Mutating a nanobody against a bacterial RelE/StbE toxin

A lone tryptophan sits on a strand near the N-terminus of the target, a bacterial mRNA interferase toxin of the RelE/StbE family from a type II toxin-antitoxin system. The binder is a 116-residue nanobody.

Target sequence: MQARWLRKALRNLEQAHDYIAKDDPEAAIRTALKIQVAVEQLVQFPLMGRVGRVKGTRELVIANTPYFVVYRLKDNTVEILRVLHTSRRYPD

Starting binder sequence: QVQLVESGGGLVQPRGSLRLSCAASGFTSDIFFISWYRQAPGKEREMVSTILISSGGTNYSDSVKGRFTISRDNAKNTVYLHMNSLKPEDTAVYYCNAVIDEDSPWGQGTQVTVSS

Modelled complex:
Amino acid sequence: MQARWLRKALRNLEQAHDYIAKDDPEAAIRTALKIQVAVEQLVQFPLMGRVGRVKGTRELVIANTPYFVVYRLKDNTVEILRVLHTSRRYPD
Amino acid sequence: QVQLVESGGGLVQPRGSLRLSCAASGFTSDIFFISWYRQAPGKEREMVSTILISSGGTNYSDSVKGRFTISRDNAKNTVYLHMNSLKPEDTAVYYCNAVIDEDSPWGQGTQVTVSS
Repeated sequence: MQARWLRKALRNLEQAHDYIAKDDPEAAIRTALKIQVAVEQLVQFPLMGRVGRVKGTRELVIANTPYFVVYRLKDNTVEILRVLHTSRRYPD
Repeated sequence: QVQLVESGGGLVQPRGSLRLSCAASGFTSDIFFISWYRQAPGKEREMVSTILISSGGTNYSDSVKGRFTISRDNAKNTVYLHMNSLKPEDTAVYYCNAVIDEDSPWGQGTQVTVSS
């Protein structure tokens, strides 16, 4: 199983980092790394996330952050679709 | 496309030092972070250290904090892992990984062996 980050998910990660970094650069780095570590865990345990709100997706809440990852399993690949703050409207 | 080549592994005595290099070719401005991982025989691959390319921010696993330093050469597309105070439990294949748009390439790995 391998991970593939789609463009929108990488853009989400960058935006989350930059938002936090305005007030706390070290927290921004720690948050980005927690998300990265969680994605590596998904490669090993692809079903650890819950069934997602959008058909065909799954969601994983990132421990000790206000973020969750939206992903799907496709052809032995964990595809990372979104990185979203829990307060953000989704799927809208 | 981006390709990564690790180098600098070898056999070293306990408490010794090594510098690993991760050279990126085909480098794009879309690389978000570069990480070092390691995998010892019979164990899962584990993250060692990460550098965020835009900010230069770094992080380390607890097992290497204070002994290892990750850095980037601004003039080259190369990330280094400076390993000091090496222990037998640091013995592993060391891999670099880059996260970029729609790709997460890995290098082929470089063996580090710390003899007892």

The site comprises that tryptophan, W5, its strand, and helical surfaces spanning R7 to H17 and I29 to E40. Structures and outcomes alike are computed predictions, not measurements. Numbering is sequential along each chain, without an antibody scheme. Each design mutates the template, meaning the best binder so far.

1. Problem: In CDR2, L52 rests against target H17, I29 and L33, while G57 grazes I29. Predict the direction in which L52S with G57D shifts affinity. Solution: Downward; predicted affinity drops. No reliable pose emerges, and either lost hydrophobic bulk or the added charge could be responsible.

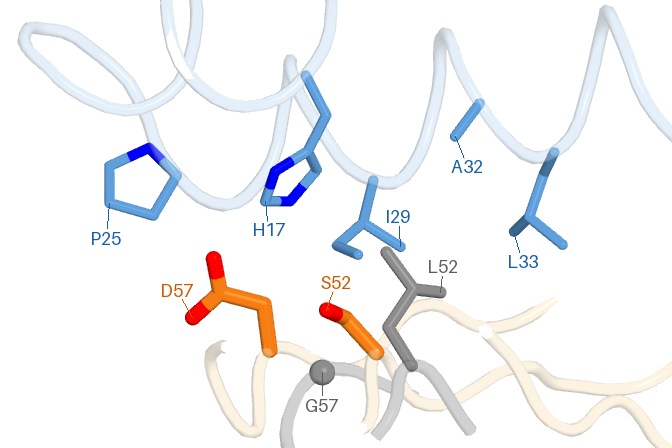
L52S and G57D near target H17, I29 and L33, with old side chains gray, new ones orange and target residues blue. Only one of the repeated predictions is pictured each time, with dashes for its possible hydrogen bonds; some don't hold up in repeat predictions, and the text doesn't count them.

2. Problem: F33 in CDR1 lies against target L13 and Q36. Would F33Y compromise the binder's hold? Solution: Yes, the hold is predicted to weaken. The pose is uncertain, but the added hydroxyl may be hard to bury near L13.

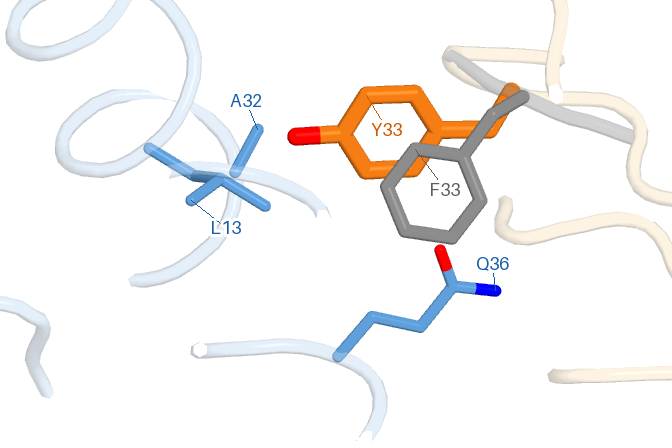
F33Y near target L13, A32 and Q36.

3. Problem: F32 in CDR1 contacts target L10 and E14, and L52 contacts target H17, I29 and L33. Do F32I and L52F make a better or a worse binder? Solution: A worse binder, by prediction. With no dependable structure, neither change of shape can be singled out.

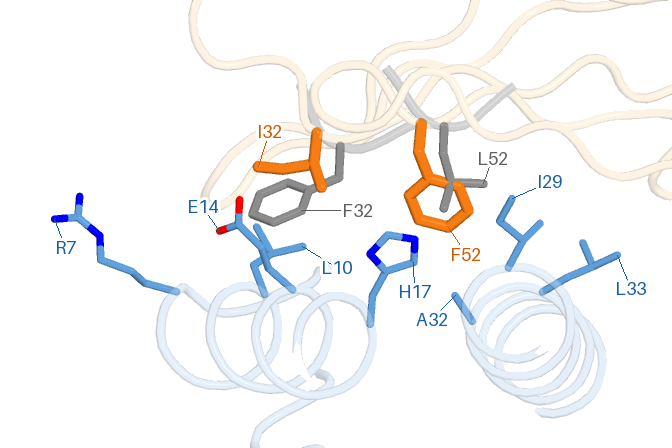
F32I and L52F near target L10, E14, H17, I29 and L33.

4. Problem: F32 meets target L10 and E14, while E102 in CDR3 touches target L6 and hydrogen-bonds through its backbone to R4 and W5. Does F32L with E102D help or hurt? Solution: It hurts predicted binding. The binder cannot be placed reliably, so contacts offer no explanation.

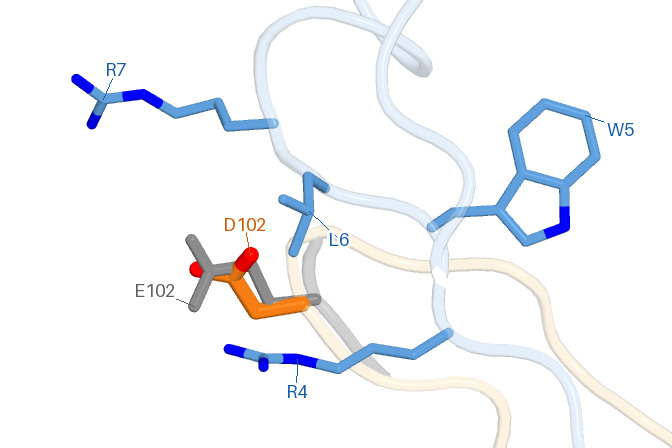
E102D near target R4, W5, L6 and R7.

5. Problem: L52 covers target H17, I29 and L33, and E102 runs along target R4 to L6. Which way do L52D and E102S shift affinity? Solution: Downward, in the prediction. No clear pose results, though a carboxylate plausibly suits the hydrophobic I29 and L33 poorly.

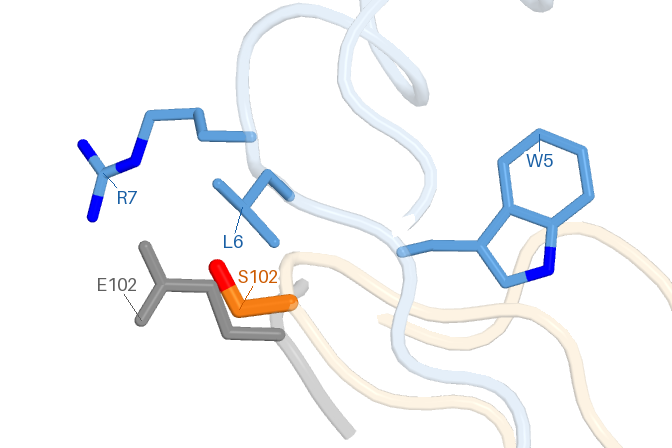
E102S near target W5, L6 and R7.

6. Problem: F32 leans on target L10 and E14. Would F32E loosen the hold? Solution: Yes, a looser hold is expected. The geometry is unresolved, but the mutation removes a ring and may bring like charges together at E14.

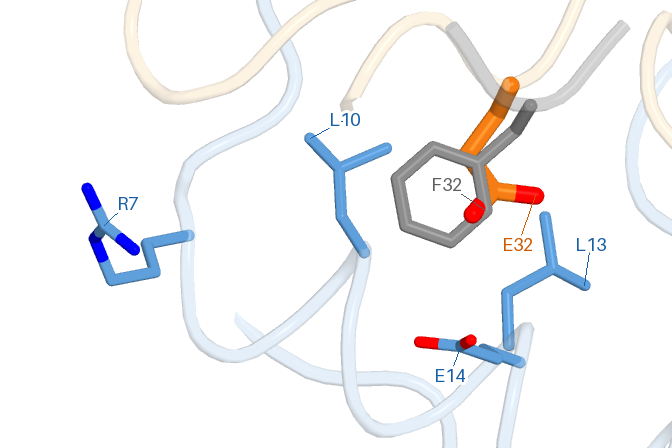
F32E near target R7, L10, L13 and E14.

7. Problem: T50 in CDR2 touches target L33. Is the binder better or worse with T50F? Solution: Worse, as computed. There is no trustworthy pose; perhaps a phenyl ring is too large for this spot.

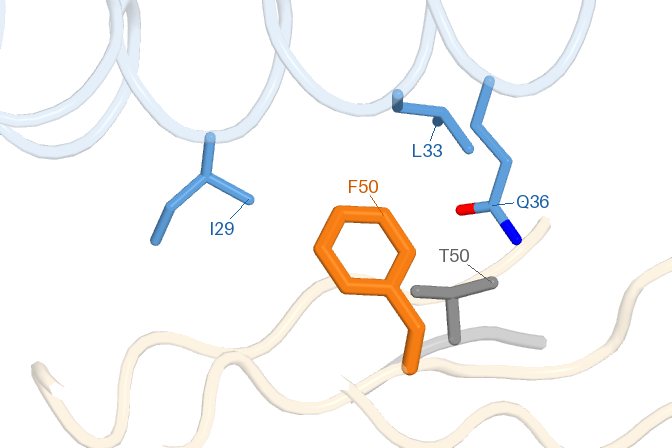
T50F near target I29, L33 and Q36.

8. Problem: F32 contacts target L10 and E14, and F33 contacts target L13 and Q36. Does F32Y with F33P help or hurt? Solution: It hurts modelled binding, and the placement is uncertain. Proline may distort CDR1, although its effect is not isolated.

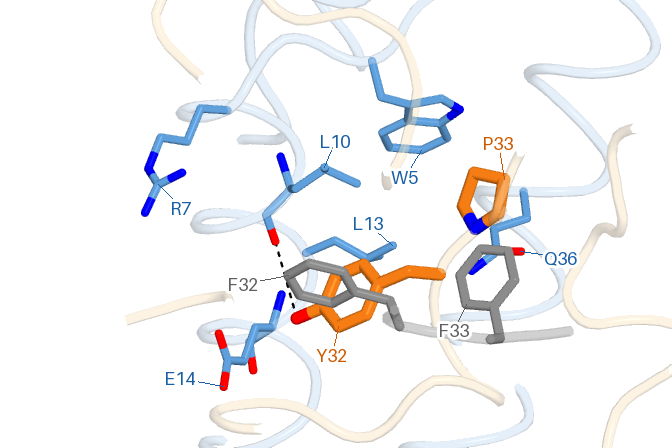
F32Y and F33P near target L10, L13, E14 and Q36.

9. Problem: In CDR3, D101 forms a salt bridge with target R7, and E102 bonds to target R4 and W5. Predict how D101E with E102D shifts affinity. Solution: In neither direction; predicted affinity is about the same, and the template stays. The salt bridge and backbone bonds persist, suggesting that these contacts tolerate either length of acid.

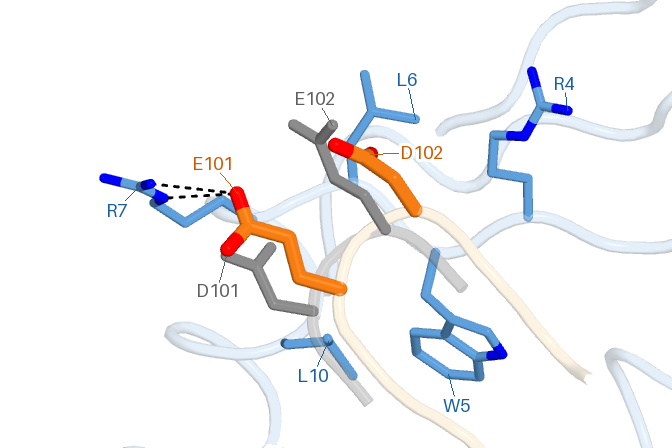
D101E and E102D near target R4, W5, L6 and R7.

10. Problem: D30 in CDR1 forms a salt bridge with target R7, and E102 lies along target R4 to L6. Would D30S with E102N compromise the hold? Solution: Unlikely; the predicted hold tightens, and this becomes the template. S30 gives up the salt bridge and only grazes target L10. N102 loses the R4 bond, keeps the W5 backbone pairing and bonds to the backbone of R7. Binder Y37 gains a hydrogen bond to target E40, and S55 settles on target I29. The amide may suit the target's backbone, but neither mutation is tested alone.

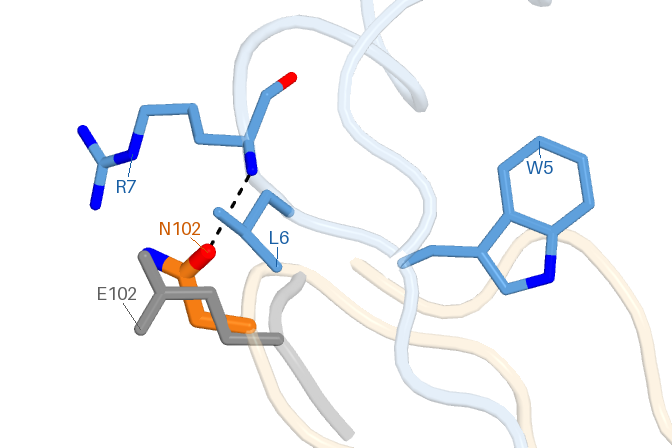
E102N near target W5, L6 and R7.

11. Problem: S104 in CDR3 hydrogen-bonds to the backbone of target A3. Does S104G make a better or a worse binder? Solution: A far worse one, by prediction, with no reliable pose. Glycine lacks a bonding side chain and may also make the loop too flexible.

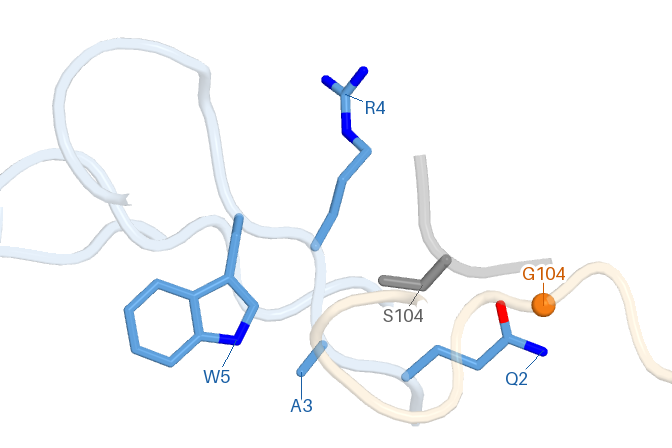
S104G overlaid on the template's pose, near target A3, R4 and W5.

12. Problem: V99 in CDR3 sits against target W5. Does V99G help or hurt? Solution: It hurts predicted binding badly. No convincing complex emerges, probably because the tryptophan loses a hydrophobic partner.

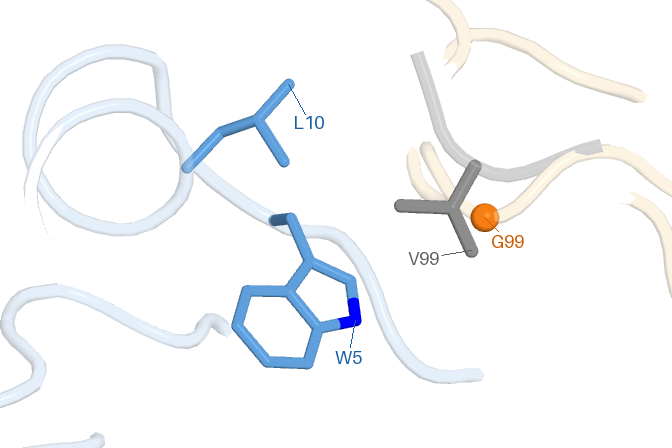
V99G overlaid on the template's pose, near target W5 and L10.

13. Problem: L52 now rests on target I29. Predict the direction in which L52I shifts affinity. Solution: Upward; predicted affinity rises, and the mutation joins the template. I52 reaches both I29 and L33, while binder F32 gains contact with target H17. Branching closer to the backbone seems to fit this hydrophobic patch better.

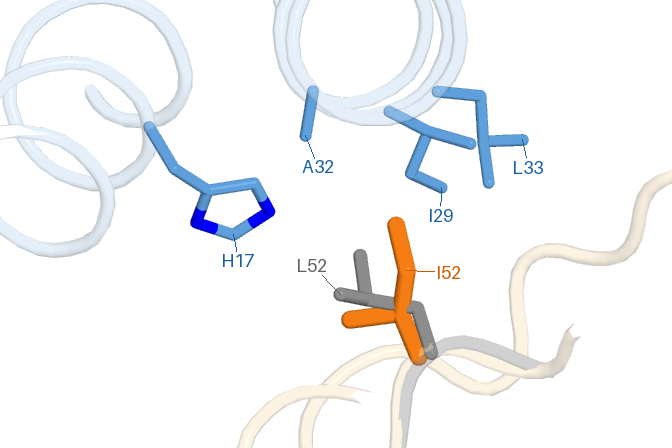
L52I near target H17, I29, A32 and L33.

14. Problem: F32 now spans target L10, L13, E14, H17 and A32. Would F32L compromise the hold? Solution: Yes, severely, in the prediction. The pose is uncertain, but leucine presumably cannot cover the helix as a broad, flat ring does.

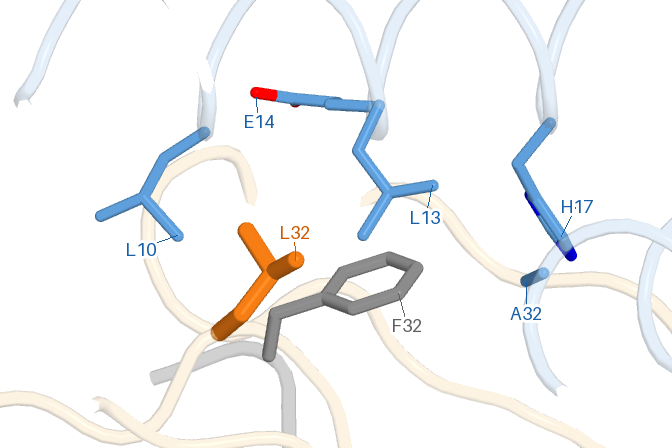
F32L near target L10, L13, E14, H17 and A32.

15. Problem: S55 in CDR2 contacts target I29, and D103 in CDR3 brushes target W5. Assess whether S55D with D103E makes a better or a worse binder. Solution: A worse binder, as modelled. D55 leaves I29 and only skims target H17, while E103 stays marginal. The bond to target R7's backbone passes from binder N102 to D101. A charge beside I29 may be the cost, though the two mutations are not separated.

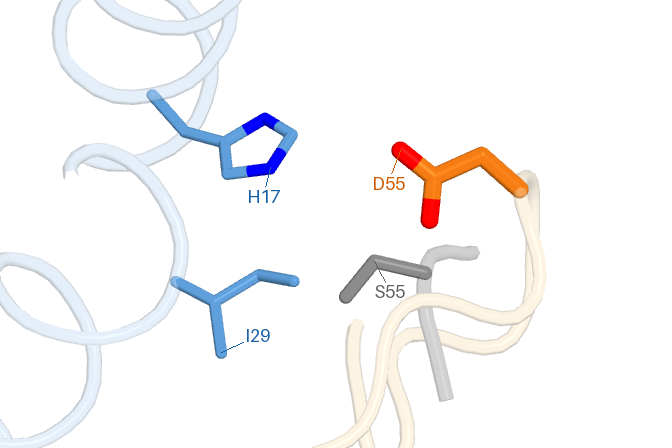
S55D near target H17 and I29.

16. Problem: In CDR3, I100 lightly touches target W5 and L10, and S104 now only grazes target A3, R4 and W5. Does I100A with S104N help or hurt? Solution: It greatly helps predicted binding, and both mutations enter the template. A100 remains peripheral, but N104 nestles against A3 and W5 and hydrogen-bonds to W5 and Q36. Binder N97 and V99 also engage target Q36, and N102 meets target R4, although F32, F33 and I52 each shed some packing. An amide linking the target's strand and helix is a plausible cause, but I100A may contribute.

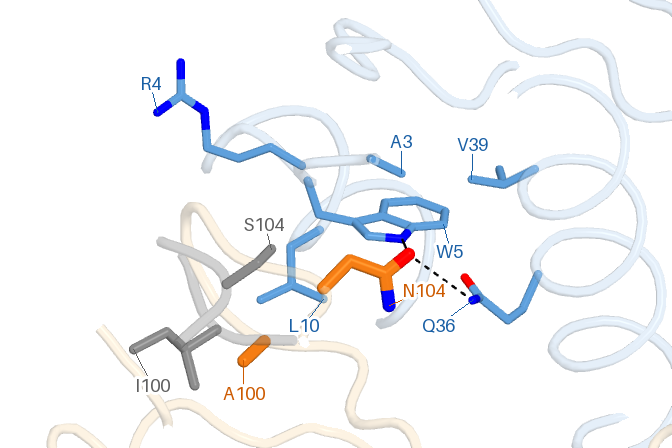
I100A and S104N near target A3, W5, L10 and Q36.

17. Problem: N102 lies against target R4 and pairs with the backbone of W5, while D103 skims target A3 to W5. Which way do N102S and D103E shift affinity? Solution: Sharply downward, as computed. S102 still bonds to the strand through its backbone and E103 makes little contact, but binder N104 loses its bond to target Q36. The pair may shift the loop enough to disturb that link.

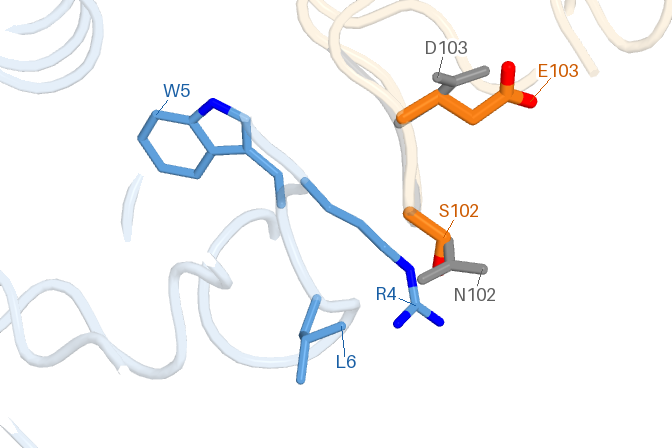
N102S and D103E near target R4, W5 and L6.

18. Problem: F32 covers target L10, L13, E14 and H17. Would F32T weaken the hold? Solution: Yes, a much weaker hold is predicted. T32 retains only E14. Binder N97 and N104 lose their bonds to target Q36, although S35 gains one and F33 regains target L13. Removing the ring appears to unsettle the wider interface.

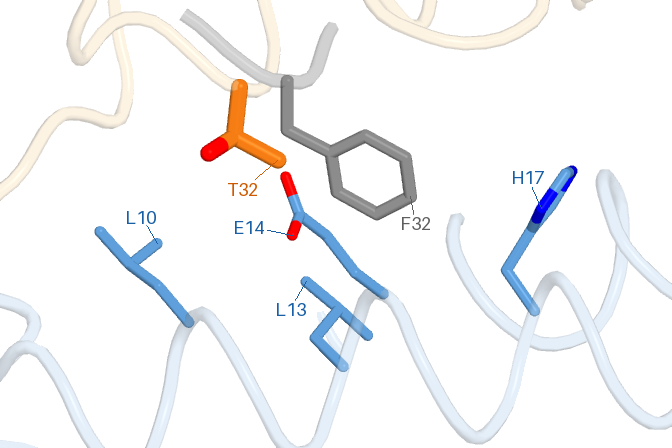
F32T near target L10, L13, E14 and H17.

The best overall is design 16, which carries D30S, L52I, I100A, E102N and S104N and is predicted to bind far better than the starting nanobody.

Final binder sequence: QVQLVESGGGLVQPRGSLRLSCAASGFTSSIFFISWYRQAPGKEREMVSTIIISSGGTNYSDSVKGRFTISRDNAKNTVYLHMNSLKPEDTAVYYCNAVADNDNPWGQGTQVTVSS

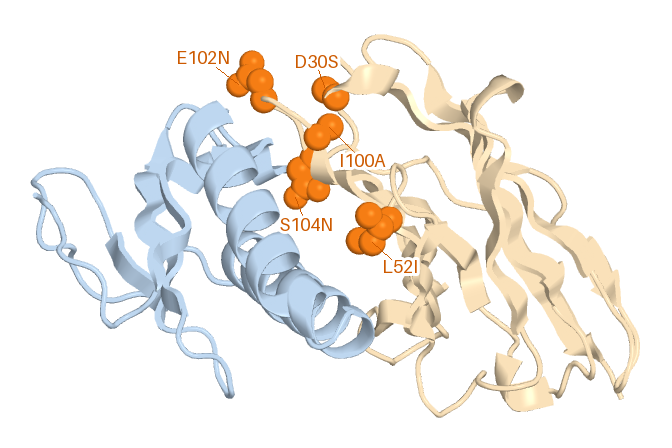
The final complex, with the target pale blue, the binder pale orange and side chains that differ from the start as orange spheres.

On the target's helices, the predictions favor phenylalanine at binder position 32, across target L10, L13, E14 and H17, and another at 33, against target A32, L33 and Q36. The target's I29 and L33 patch suits isoleucine at 52, supported by binder M47, T50 and N59.

Around the target's W5, they favor hydrophobic V99 and asparagines at 102 and 104, each introduced alongside another mutation. Binder N102 pairs with the strand's backbone, N104 bridges target W5 and Q36, and N97 also bonds to Q36. An acid at 101 meets target R7, and framework W106 rests on target E40.

The predictions disfavor leucine, threonine or glutamate at 32, tyrosine at 33, phenylalanine at 50, and glycine at 99 or 104. More tentatively, since the evidence comes from paired mutations, they also argue against acids in CDR2 near target I29.